# Antibody mutations against a Streptomyces oxidoreductase C-terminal domain-containing protein

Target: MVLDRAVLGEAQIAGLGRDHDRTTVLGDPATDAFSVLRFKNGRLTCVESVNAPGDHIAARRVLASGNTPGPAEAAEDGFSLRDWAAHTT

Starting Fv, with heavy chain (HC) and light chain (LC) each numbered sequentially: VH: DVKLVESGGGLVKLGGSLKLSCAASGFTFSDYRMSWVRQTPEKRLELVAVINSVGDYTYYPDTVKGRFTISRDNAQNTLYLQMSSLKSEDTALYYCARIDVSYYYALGYWGQGTTLTVSS VL: DVVMTQTPLSLPVSLGDQASISCRSSQSIVHSDGKTFLHWYLQKPGQSPKLLIYKVSNLFSGVPDRFSGSGSGTDFTLKISRVEAEDLGVYFCSQYFKNPTTFGGGTKLEIK

Here is the predicted structure of the unmutated complex.
């Protein structure tokens, strides 16, 4: 699923991703809580979260650490950005 | 079928260097975080290194930090471990292992290992 | 480092016996969200370790249901309801809570 910027205008944003080549959605955009992960060259560059403050806090920590998930890892069933921020070696 | 095959082990003198390789097949290598784990002669398992899918994040425990370098070549489906300043406690069977997010970061698949012996 | 301590070091059994293996961590490995990334591996004679149980109690693909895992906090248990010859080998627990990931010292399941 690909979301345009009109849907994300009210999002909490971590990082800056003017230029991206892959996206992944966590949660369900048909509901009121989800996040959009944007990647460039296999690296997470931006997370935009709608009514998902746990994802936003995790995203800030993950981006600051430099230990980011790859696009395929973020697309795995059961992936959690909060788990990634807390546990990933 | 996932397959990991280590090579490059051998007998090395104290302070020496050696590079291990791990050939990966049966899965999209560039999608996965990879690790090296060693098994000592006492049969204890120890993490040696971790590398992310693109190769720009690595982790080393203090026991090997500064002496060992993990790297990968995603075009060749190969994982590497460059070891230097080798000590007798580095003698072990070295395994290449895939880290699986879907199994909650367990080491889902292991190779058969390659042996490093450090002699005095 | 989080130290993982397994008991017993050796567990002699007869085929068909129930077996129980303990793994204890030097600190709680339960995250604030309740998740515990505690895994078990089996290394059969002459083989590399293989994933057996992940996240305390979930059986890896192909693992028979005579295996079970349980525990929380610092105290974890692997049980085999009826030991078969293919179950013999060394069992390792591991934690993925803090870097570096660490392993227990192993428990050798062997015939009396």
């Amino acid at each position: 699923m690909v979301l345009d910027r009109a849907v994300l205008g009210e999002a909490q944003i971590a990082g800056l991703g003017r230029d991206h080549d892959r996206t992944t959605v966590l949660g369900d955009p048909a509901t009121d809580a989800f996040s959009v992960l944007r990647f460039k060259n296999g690296r997470l560059t931006c997370v935009e979260s709608v009514n998902a403050p746990g994802d936003h806090i995790a995203a800030r920590r993950v981006l600051a650490s430099g230990n980011t998930p790859g696009p395929a890892e973020a697309a795995e069933d059961g992936f959690s950005l909060r788990d990634w921020a807390a546990h990933t070696t | 079928d996932v397959k990991l095959v280590e090579s490059g082990g051998g007998l090395v003198k104290l302070g020496g260097s050696l590079k291990l390789s791990c050939a990966a097949s049966g899965f999209t290598f560039s999608d996965y975080r990879m690790s090296w784990v060693r098994q000592t002669p006492e049969k204890r398992l120890e993490l040696v290194a971790v590398i992310n899918s693109v190769g720009d994040y690595t982790y080393y425990p203090d026991t090997v930090k500064g002496r060992f370098t993990i790297s990968r070549d995603n075009a060749q489906n190969t994982l590497y471990l460059q070891m230097s300043s080798l000590k007798s406690e580095d003698t072990a069977l070295y395994y290449c292992a895939r880290i699986d997010v879907s199994y909650y970061y367990a080491l889902g698949y292991w190779g058969q290992g390659t042996t490093l012996t450090v002699s005095s | 480092d989080v130290v993982m301590t397994q008991t017993p070091l050796s567990l002699p059994v007869s085929l068909g016996d129930q077996a129980s293996i303990s793994c204890r961590s030097s600190q709680s490995i339960v995250h604030s969200d309740g998740k515990t990334f505690l895994h078990w591996y089996l290394q059969k004679p002459g083989q590399s370790p293989k994933l057996l149980i992940y996240k305390v109690s979930n059986l890896f693909s192909g693992v028979p249901d005579r295996f079970s895992g349980s525990g929380s906090g610092t105290d974890f248990t692997l049980k085999i309801s009826r030991v078969e010859a293919e179950d013999l080998g060394v069992y390792f627990c591991s934690q993925y809570f803090k870097n570096p990931t660490t392993f227990g010292g192993g428990t050798k399941l062997e015939i009396k």

All structures and binding effects here are computed predictions, not measurements.

## Trial 1

LC K35, in CDR-L1, lies against target D83 and forms a salt bridge with it. Is LC K35Y a gain, a loss or a wash?

Prediction: A large loss. The complex can no longer be modelled with confidence. Tyrosine cannot balance the charge of D83, which also has LC D33 nearby, so the lysine is probably needed there.

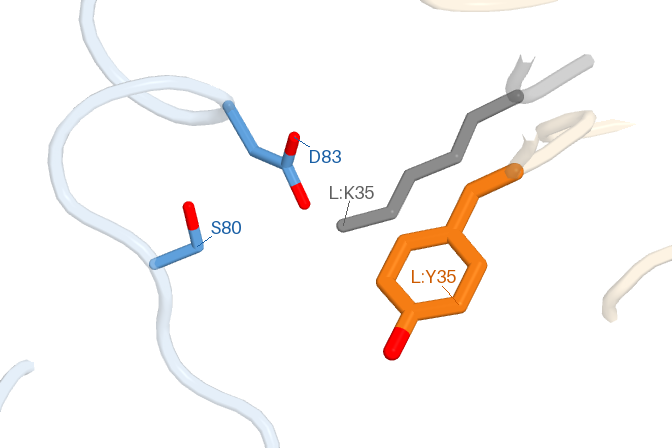
LC K35Y near target S80 and D83, with the old side chain gray, the new one orange and target residues blue. These views use one predicted model apiece and draw its polar contacts as dashes; the description keeps to bonds found in a majority of the models.

## Trial 2

LC F97, in CDR-L3, only grazes target A86. Should we worry that LC F97L will damage binding?

Prediction: No, it seems to leave binding alone. Leucine brushes target A86 and H87, suggesting that the ring contributes little. The incumbent, the best design so far, is still the starting Fv.

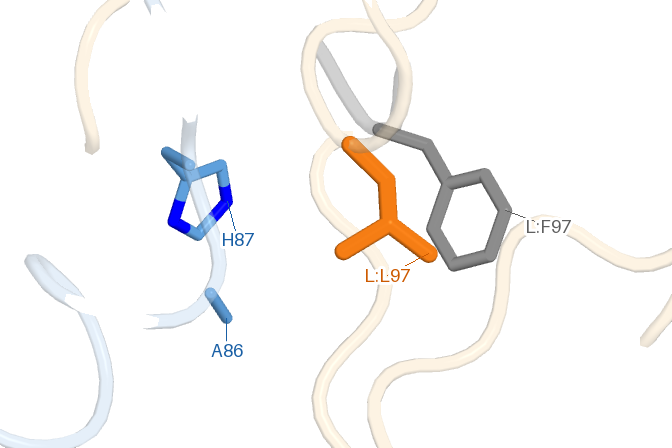
LC F97L beside target A86 and H87.

## Trial 3

HC D100, in CDR-H3, has no steady contact with the target. Is HC D100T bad news?

Prediction: No, binding improves, and this becomes the incumbent. Threonine just reaches target E76, the HC S102 backbone hydrogen-bonds to E76, and LC Y96 and N99 gain hydrogen bonds to target H87. Removing a negative charge probably lets the loop settle against the glutamate.

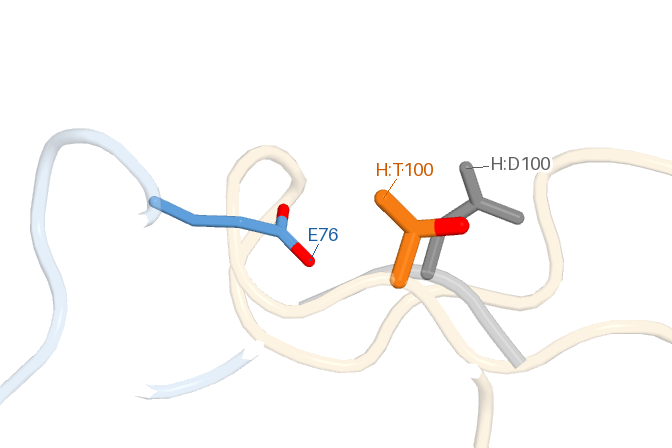
HC D100T beside target E76.

## Trial 4

LC F97 now lightly touches target A86 and H87. Does LC F97N give the target a stronger partner than the incumbent?

Prediction: No, an equivalent one, so it is not kept. Asparagine grazes H87. LC H31 gains contact with A86 while LC N99 loses its hydrogen bond to the H87 backbone, changes that may offset each other.

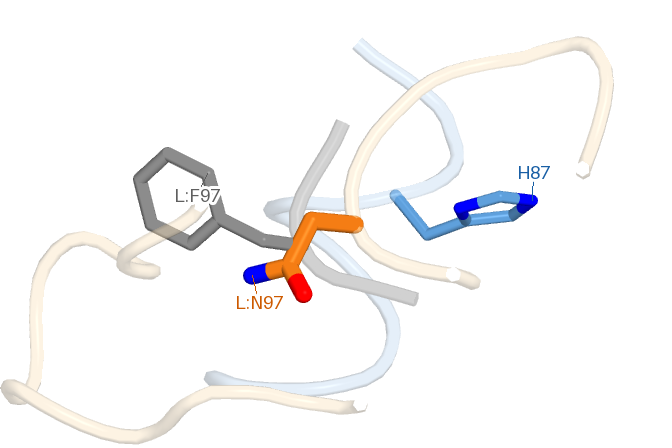
LC F97N beside target H87.

## Trial 5

HC Y57, in CDR-H2, rests on target N67 and hydrogen-bonds to the target T88 backbone. HC S30 and LC P100 make no lasting contact. Are HC S30G, HC Y57H and LC P100S together a gain, a loss or a wash?

Prediction: A gain, and all three join the incumbent. Histidine sits against target G66 and N67 and hydrogen-bonds to the target S65 backbone. HC D31 gains a salt bridge to target R22, though a few contacts elsewhere disappear. The other new residues stay off the target but might alter loop flexibility, so credit cannot be assigned.

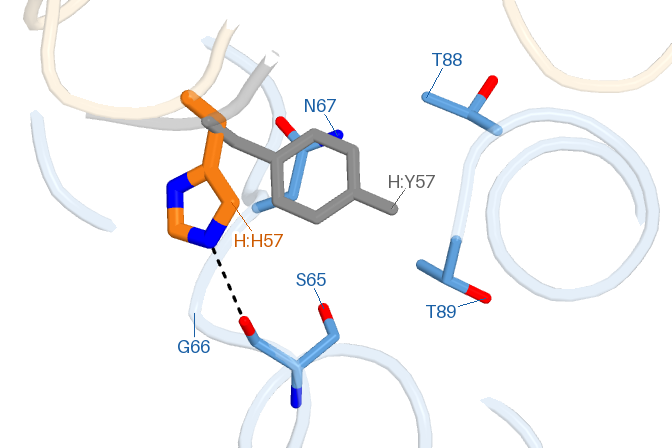
HC Y57H with target S65, G66, N67, T88 and T89.

## Trial 6

HC D31, in CDR-H1, pairs with target R22 and contacts P71 and A72. HC R98 pairs with target E76, and LC F97 grazes target H87. Should we worry about combining HC D31N, HC R98Q and LC F97Y?

Prediction: Yes, binding worsens sharply. Both salt bridges vanish, N31 retains only A72, and HC Y32 loses contacts with target A72, E73 and E76. The new tyrosine remains peripheral, so the lost charges are the likelier cause.

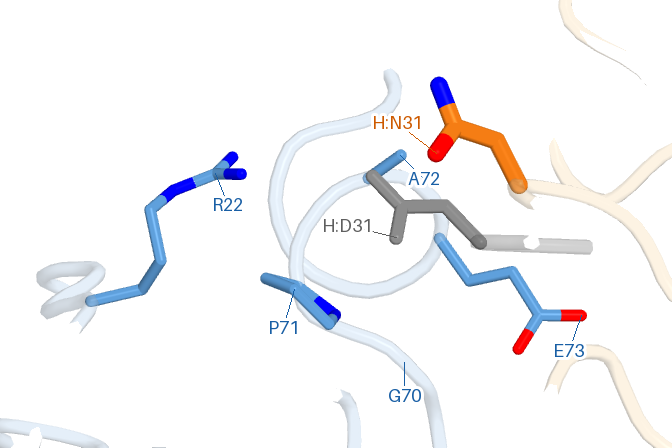
HC D31N with target R22, G70, P71, A72 and E73.

## Trial 7

HC Y32 covers target A72, E73 and E76, hydrogen-bonding to the last. HC R33 forms a salt bridge with E73, and both it and HC Y105 lean on target W84. Is the combination HC Y32K, R33M and Y105V bad news?

Prediction: Yes, binding suffers badly, and no reliable bound arrangement emerges. Two aromatic rings and a salt bridge go at once, and any of these losses could be responsible.

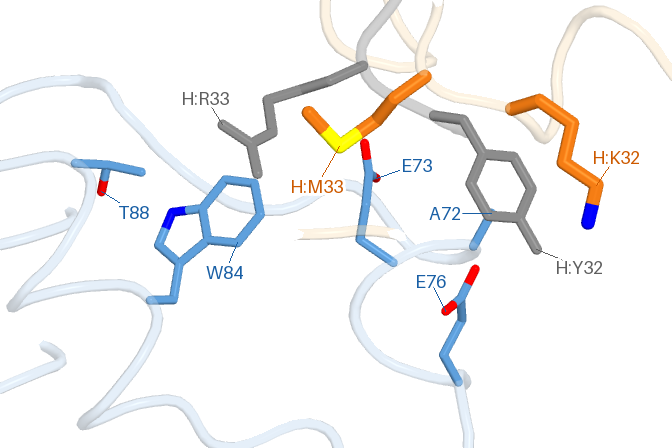
HC Y32K and R33M with target A72, E73, E76, W84 and T88.

## Trial 8

LC F60, in the CDR-L2 region, makes no persistent target contact. Does LC F60A give the target a stronger partner?

Prediction: Yes, and it becomes the incumbent. Alanine also stays clear of the target. HC V101 regains contact with target E76, while HC Y105 loses a hydrogen bond to the target W84 backbone. These shifts do not clearly explain the gain.

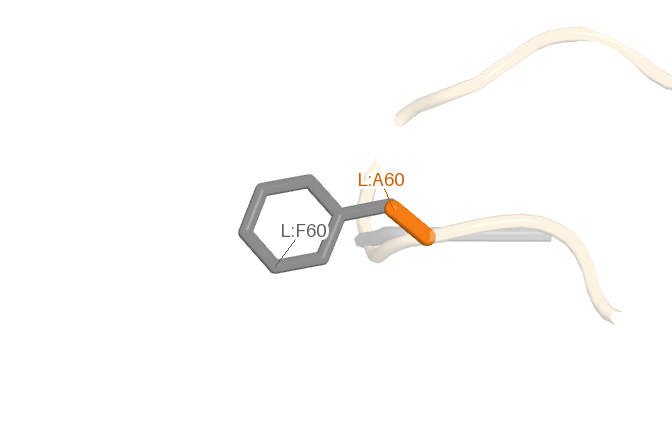
LC F60A, with no target residue close enough to show.

## Trial 9

HC Y32 lies against target A72, E73 and E76, while HC I99 just reaches E73. Are HC Y32F and I99D a gain, a loss or a wash?

Prediction: A large loss. Neither new residue holds a target contact, and CDR-H3 loses its contact with target F79 and a hydrogen bond to E76. An aspartate near two target glutamates is plausibly repelled, although this pair does not isolate it.

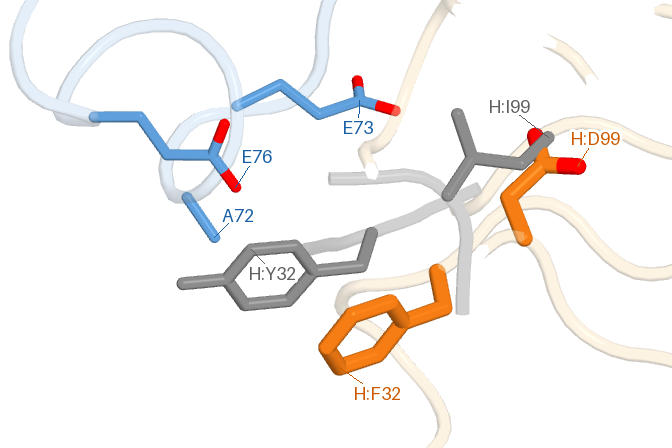
HC Y32F and I99D with target A72, E73 and E76.

## Trial 10

HC D31 pairs with target R22 and touches P71 and A72, while HC D56 pairs with target R43. Should we worry about HC D31S with D56E?

Prediction: Yes, binding worsens. Glutamate preserves the R43 salt bridge, but serine keeps only the A72 contact. Losing the charge opposite R22 is the likelier cost.

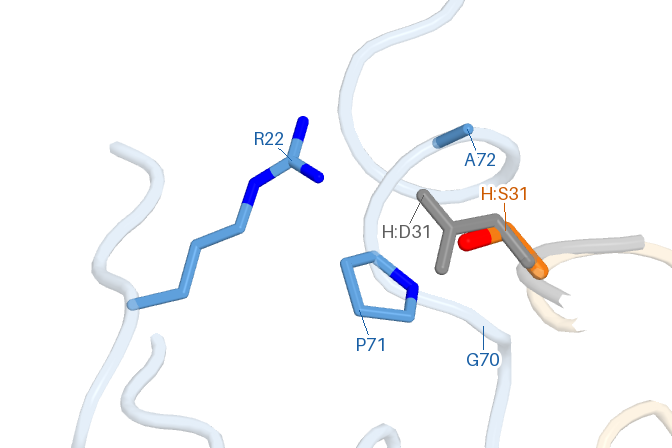
HC D31S with target R22, G70, P71 and A72.

## Trial 11

HC S53 skims target G42, T68, P69 and G70. HC H57 contacts target G66 and N67 and hydrogen-bonds to the S65 backbone. Are HC S53T and H57S bad news?

Prediction: Yes, binding falls steeply. T53 presses on target E73, while S57 loses the hydrogen bond and hardly reaches N67. Serine may be too small at 57, or threonine's branch may displace the loop.

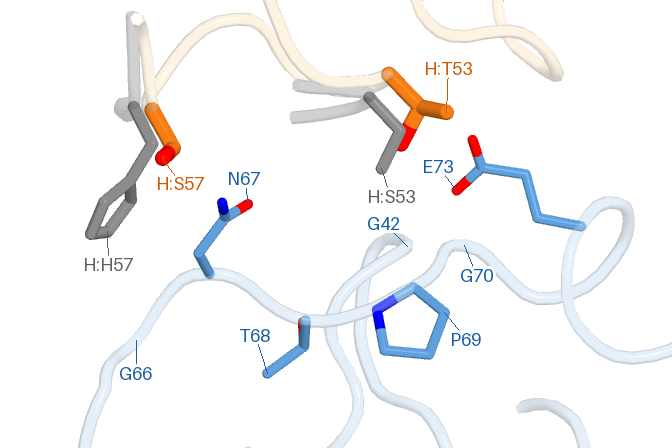
HC S53T and H57S with target G42, G66, N67, T68, P69, G70 and E73.

## Trial 12

HC Y32 contacts target A72, E73 and E76, HC D56 pairs with target R43, and HC H57 meets target S65 to N67. Do HC Y32F, D56E and H57L make a stronger partner?

Prediction: No, an equivalent one, and the incumbent stays. Phenylalanine keeps the ring's contacts, glutamate keeps the salt bridge, and leucine still rests on N67. This tolerance points toward I99D as the problem in trial 9 and D31S in trial 10.

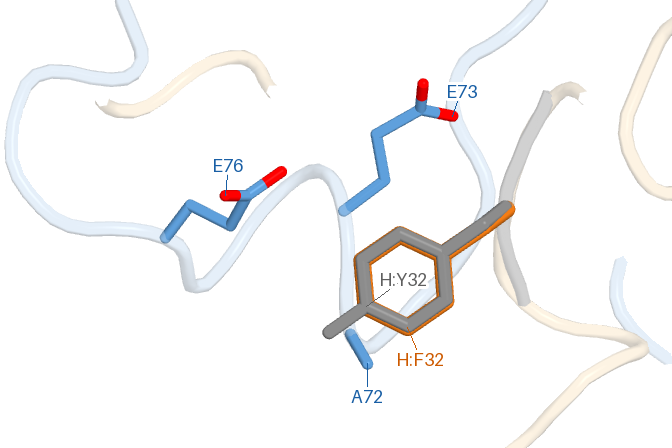
HC Y32F with target A72, E73 and E76.

## Trial 13

HC Y105, in CDR-H3, leans on target W84, and LC F37 on target H87. Are HC Y105N and LC F37L a gain, a loss or a wash?

Prediction: A wash, so neither is kept. Leucine maintains the H87 contact, while asparagine leaves W84 and brushes target H87 and T88. A new hydrogen bond from LC N99 to the T88 backbone may help compensate.

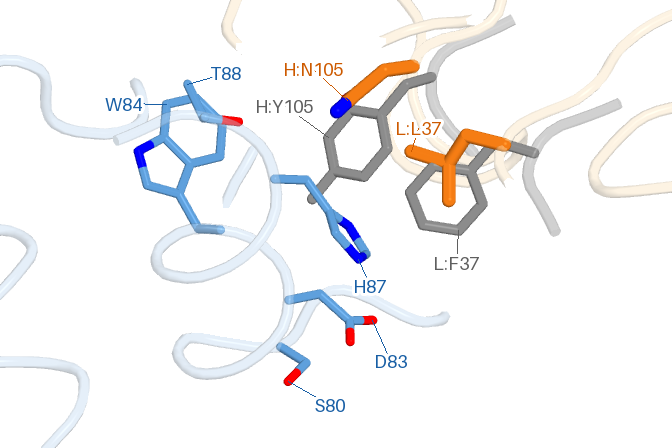
HC Y105N and LC F37L with target S80, D83, W84, H87 and T88.

## Trial 14

HC N52, in CDR-H2, only skims target G66 and N67, and LC F97 now has no steady contact. Should we worry about HC N52Q with LC F97N?

Prediction: No, binding should improve, and both enter the incumbent. The longer glutamine lies against N67 and hydrogen-bonds to the backbone and side chain of target T68, though HC H57 loses S65 and G66. N97 hydrogen-bonds to target H87 as LC H31 stops doing so. F97N alone was neutral earlier, which suggests glutamine's reach matters more, but the background has since changed.

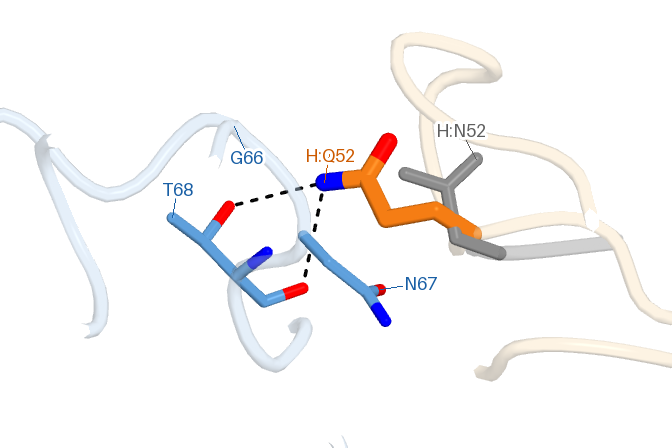
HC N52Q with target G66, N67 and T68.

## Trial 15

LC H31, in CDR-L1, rests against target H87. Is LC H31Y bad news?

Prediction: No, it is neutral, and the incumbent stands. Tyrosine makes the same contact, so either ring seems to serve.

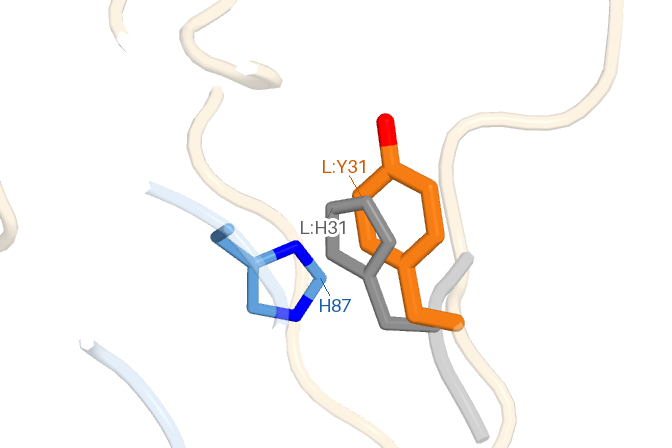
LC H31Y beside target H87.

## Trial 16

HC Y105 still leans on target W84. Does HC Y105S give the target a stronger partner?

Prediction: No, a much weaker one. Serine loses touch with the target, and new contacts from HC R98 to target E76 and HC V101 to target E73 do not compensate. Since asparagine was tolerated alongside LC F37L, a ring may not be essential, but serine is probably too short to reach this helix.

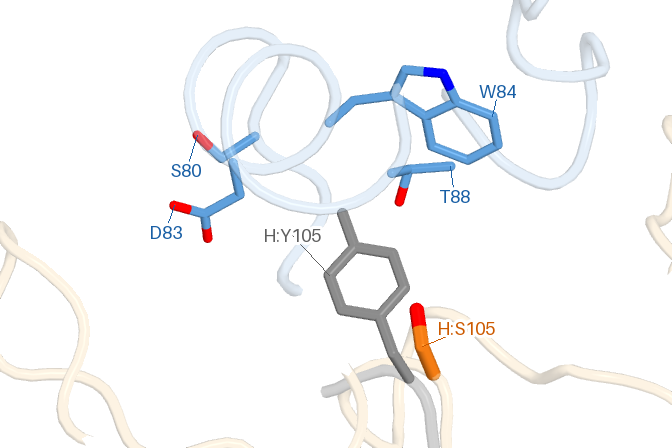
HC Y105S with target S80, D83, W84 and T88.

## Trial 17

HC D31 pairs with target R22, HC R33 pairs with target E73 and contacts W84, and HC S53 skims the target around G42 and P69. Are HC D31K, R33T and S53F a gain, a loss or a wash?

Prediction: A large loss. K31 puts a positive charge beside R22, and T33 hydrogen-bonds to E73 but gives up the salt bridge and W84. F53 spreads over target G42, R43 and T68 to G70, while HC Q52 loses its hydrogen bonds to T68. Mismatched charge and crowding may both contribute.

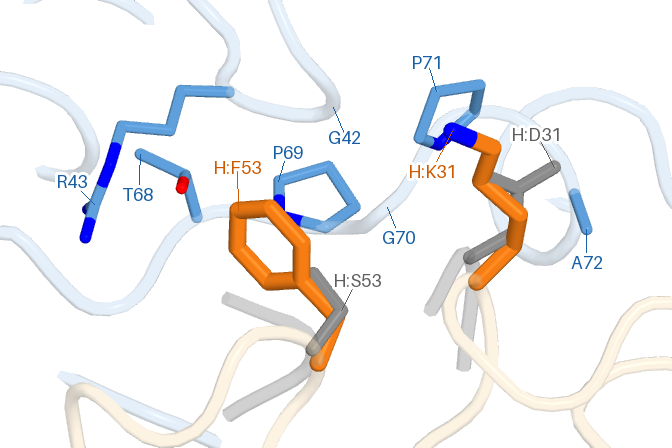
HC D31K and S53F with target G42, R43, T68, P69, G70, P71 and A72.

## What this target wants from a binder

The best design comes from trial 14 and is predicted to bind far better than the start. It carries HC S30G, N52Q, Y57H and D100T, with LC F60A, F97N and P100S.

Final sequence: VH: DVKLVESGGGLVKLGGSLKLSCAASGFTFGDYRMSWVRQTPEKRLELVAVIQSVGDHTYYPDTVKGRFTISRDNAQNTLYLQMSSLKSEDTALYYCARITVSYYYALGYWGQGTTLTVSS VL: DVVMTQTPLSLPVSLGDQASISCRSSQSIVHSDGKTFLHWYLQKPGQSPKLLIYKVSNLASGVPDRFSGSGSGTDFTLKISRVEAEDLGVYFCSQYNKNSTTFGGGTKLEIK

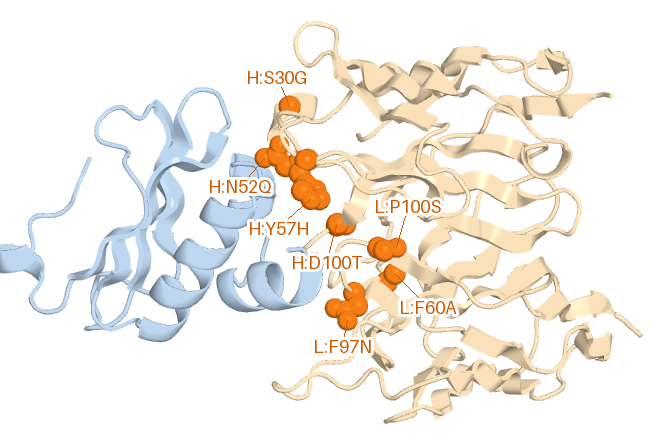
The final complex, with the target pale blue, the binder pale orange and side chains that differ from the start as orange spheres.

The predictions favor matched charges: LC K35 opposite target D83, HC R33 opposite E73, HC D31 opposite R22, and either acid at HC 56 opposite R43. They also favor uncharged residues at HC 99 and 100, letting HC V101 and S102 approach target E76.

Around those pairs, the models favor a ring at HC 32 over target A72 and E73, glutamine at HC 52 to hydrogen-bond with T68, histidine or leucine at HC 57 against N67, and tyrosine at HC 105 against W84. Target H87 is held by LC H31, F37 and residues 96 to 99, with some freedom at 31, 37 and 97.

The predictions argue against removing LC K35's charge or shrinking HC 105 to serine. With less certainty, because these mutations came in groups, they also disfavor neutralizing or reversing HC D31, replacing HC R33 or R98, placing an acid at HC 99, enlarging HC S53 and putting serine at HC 57.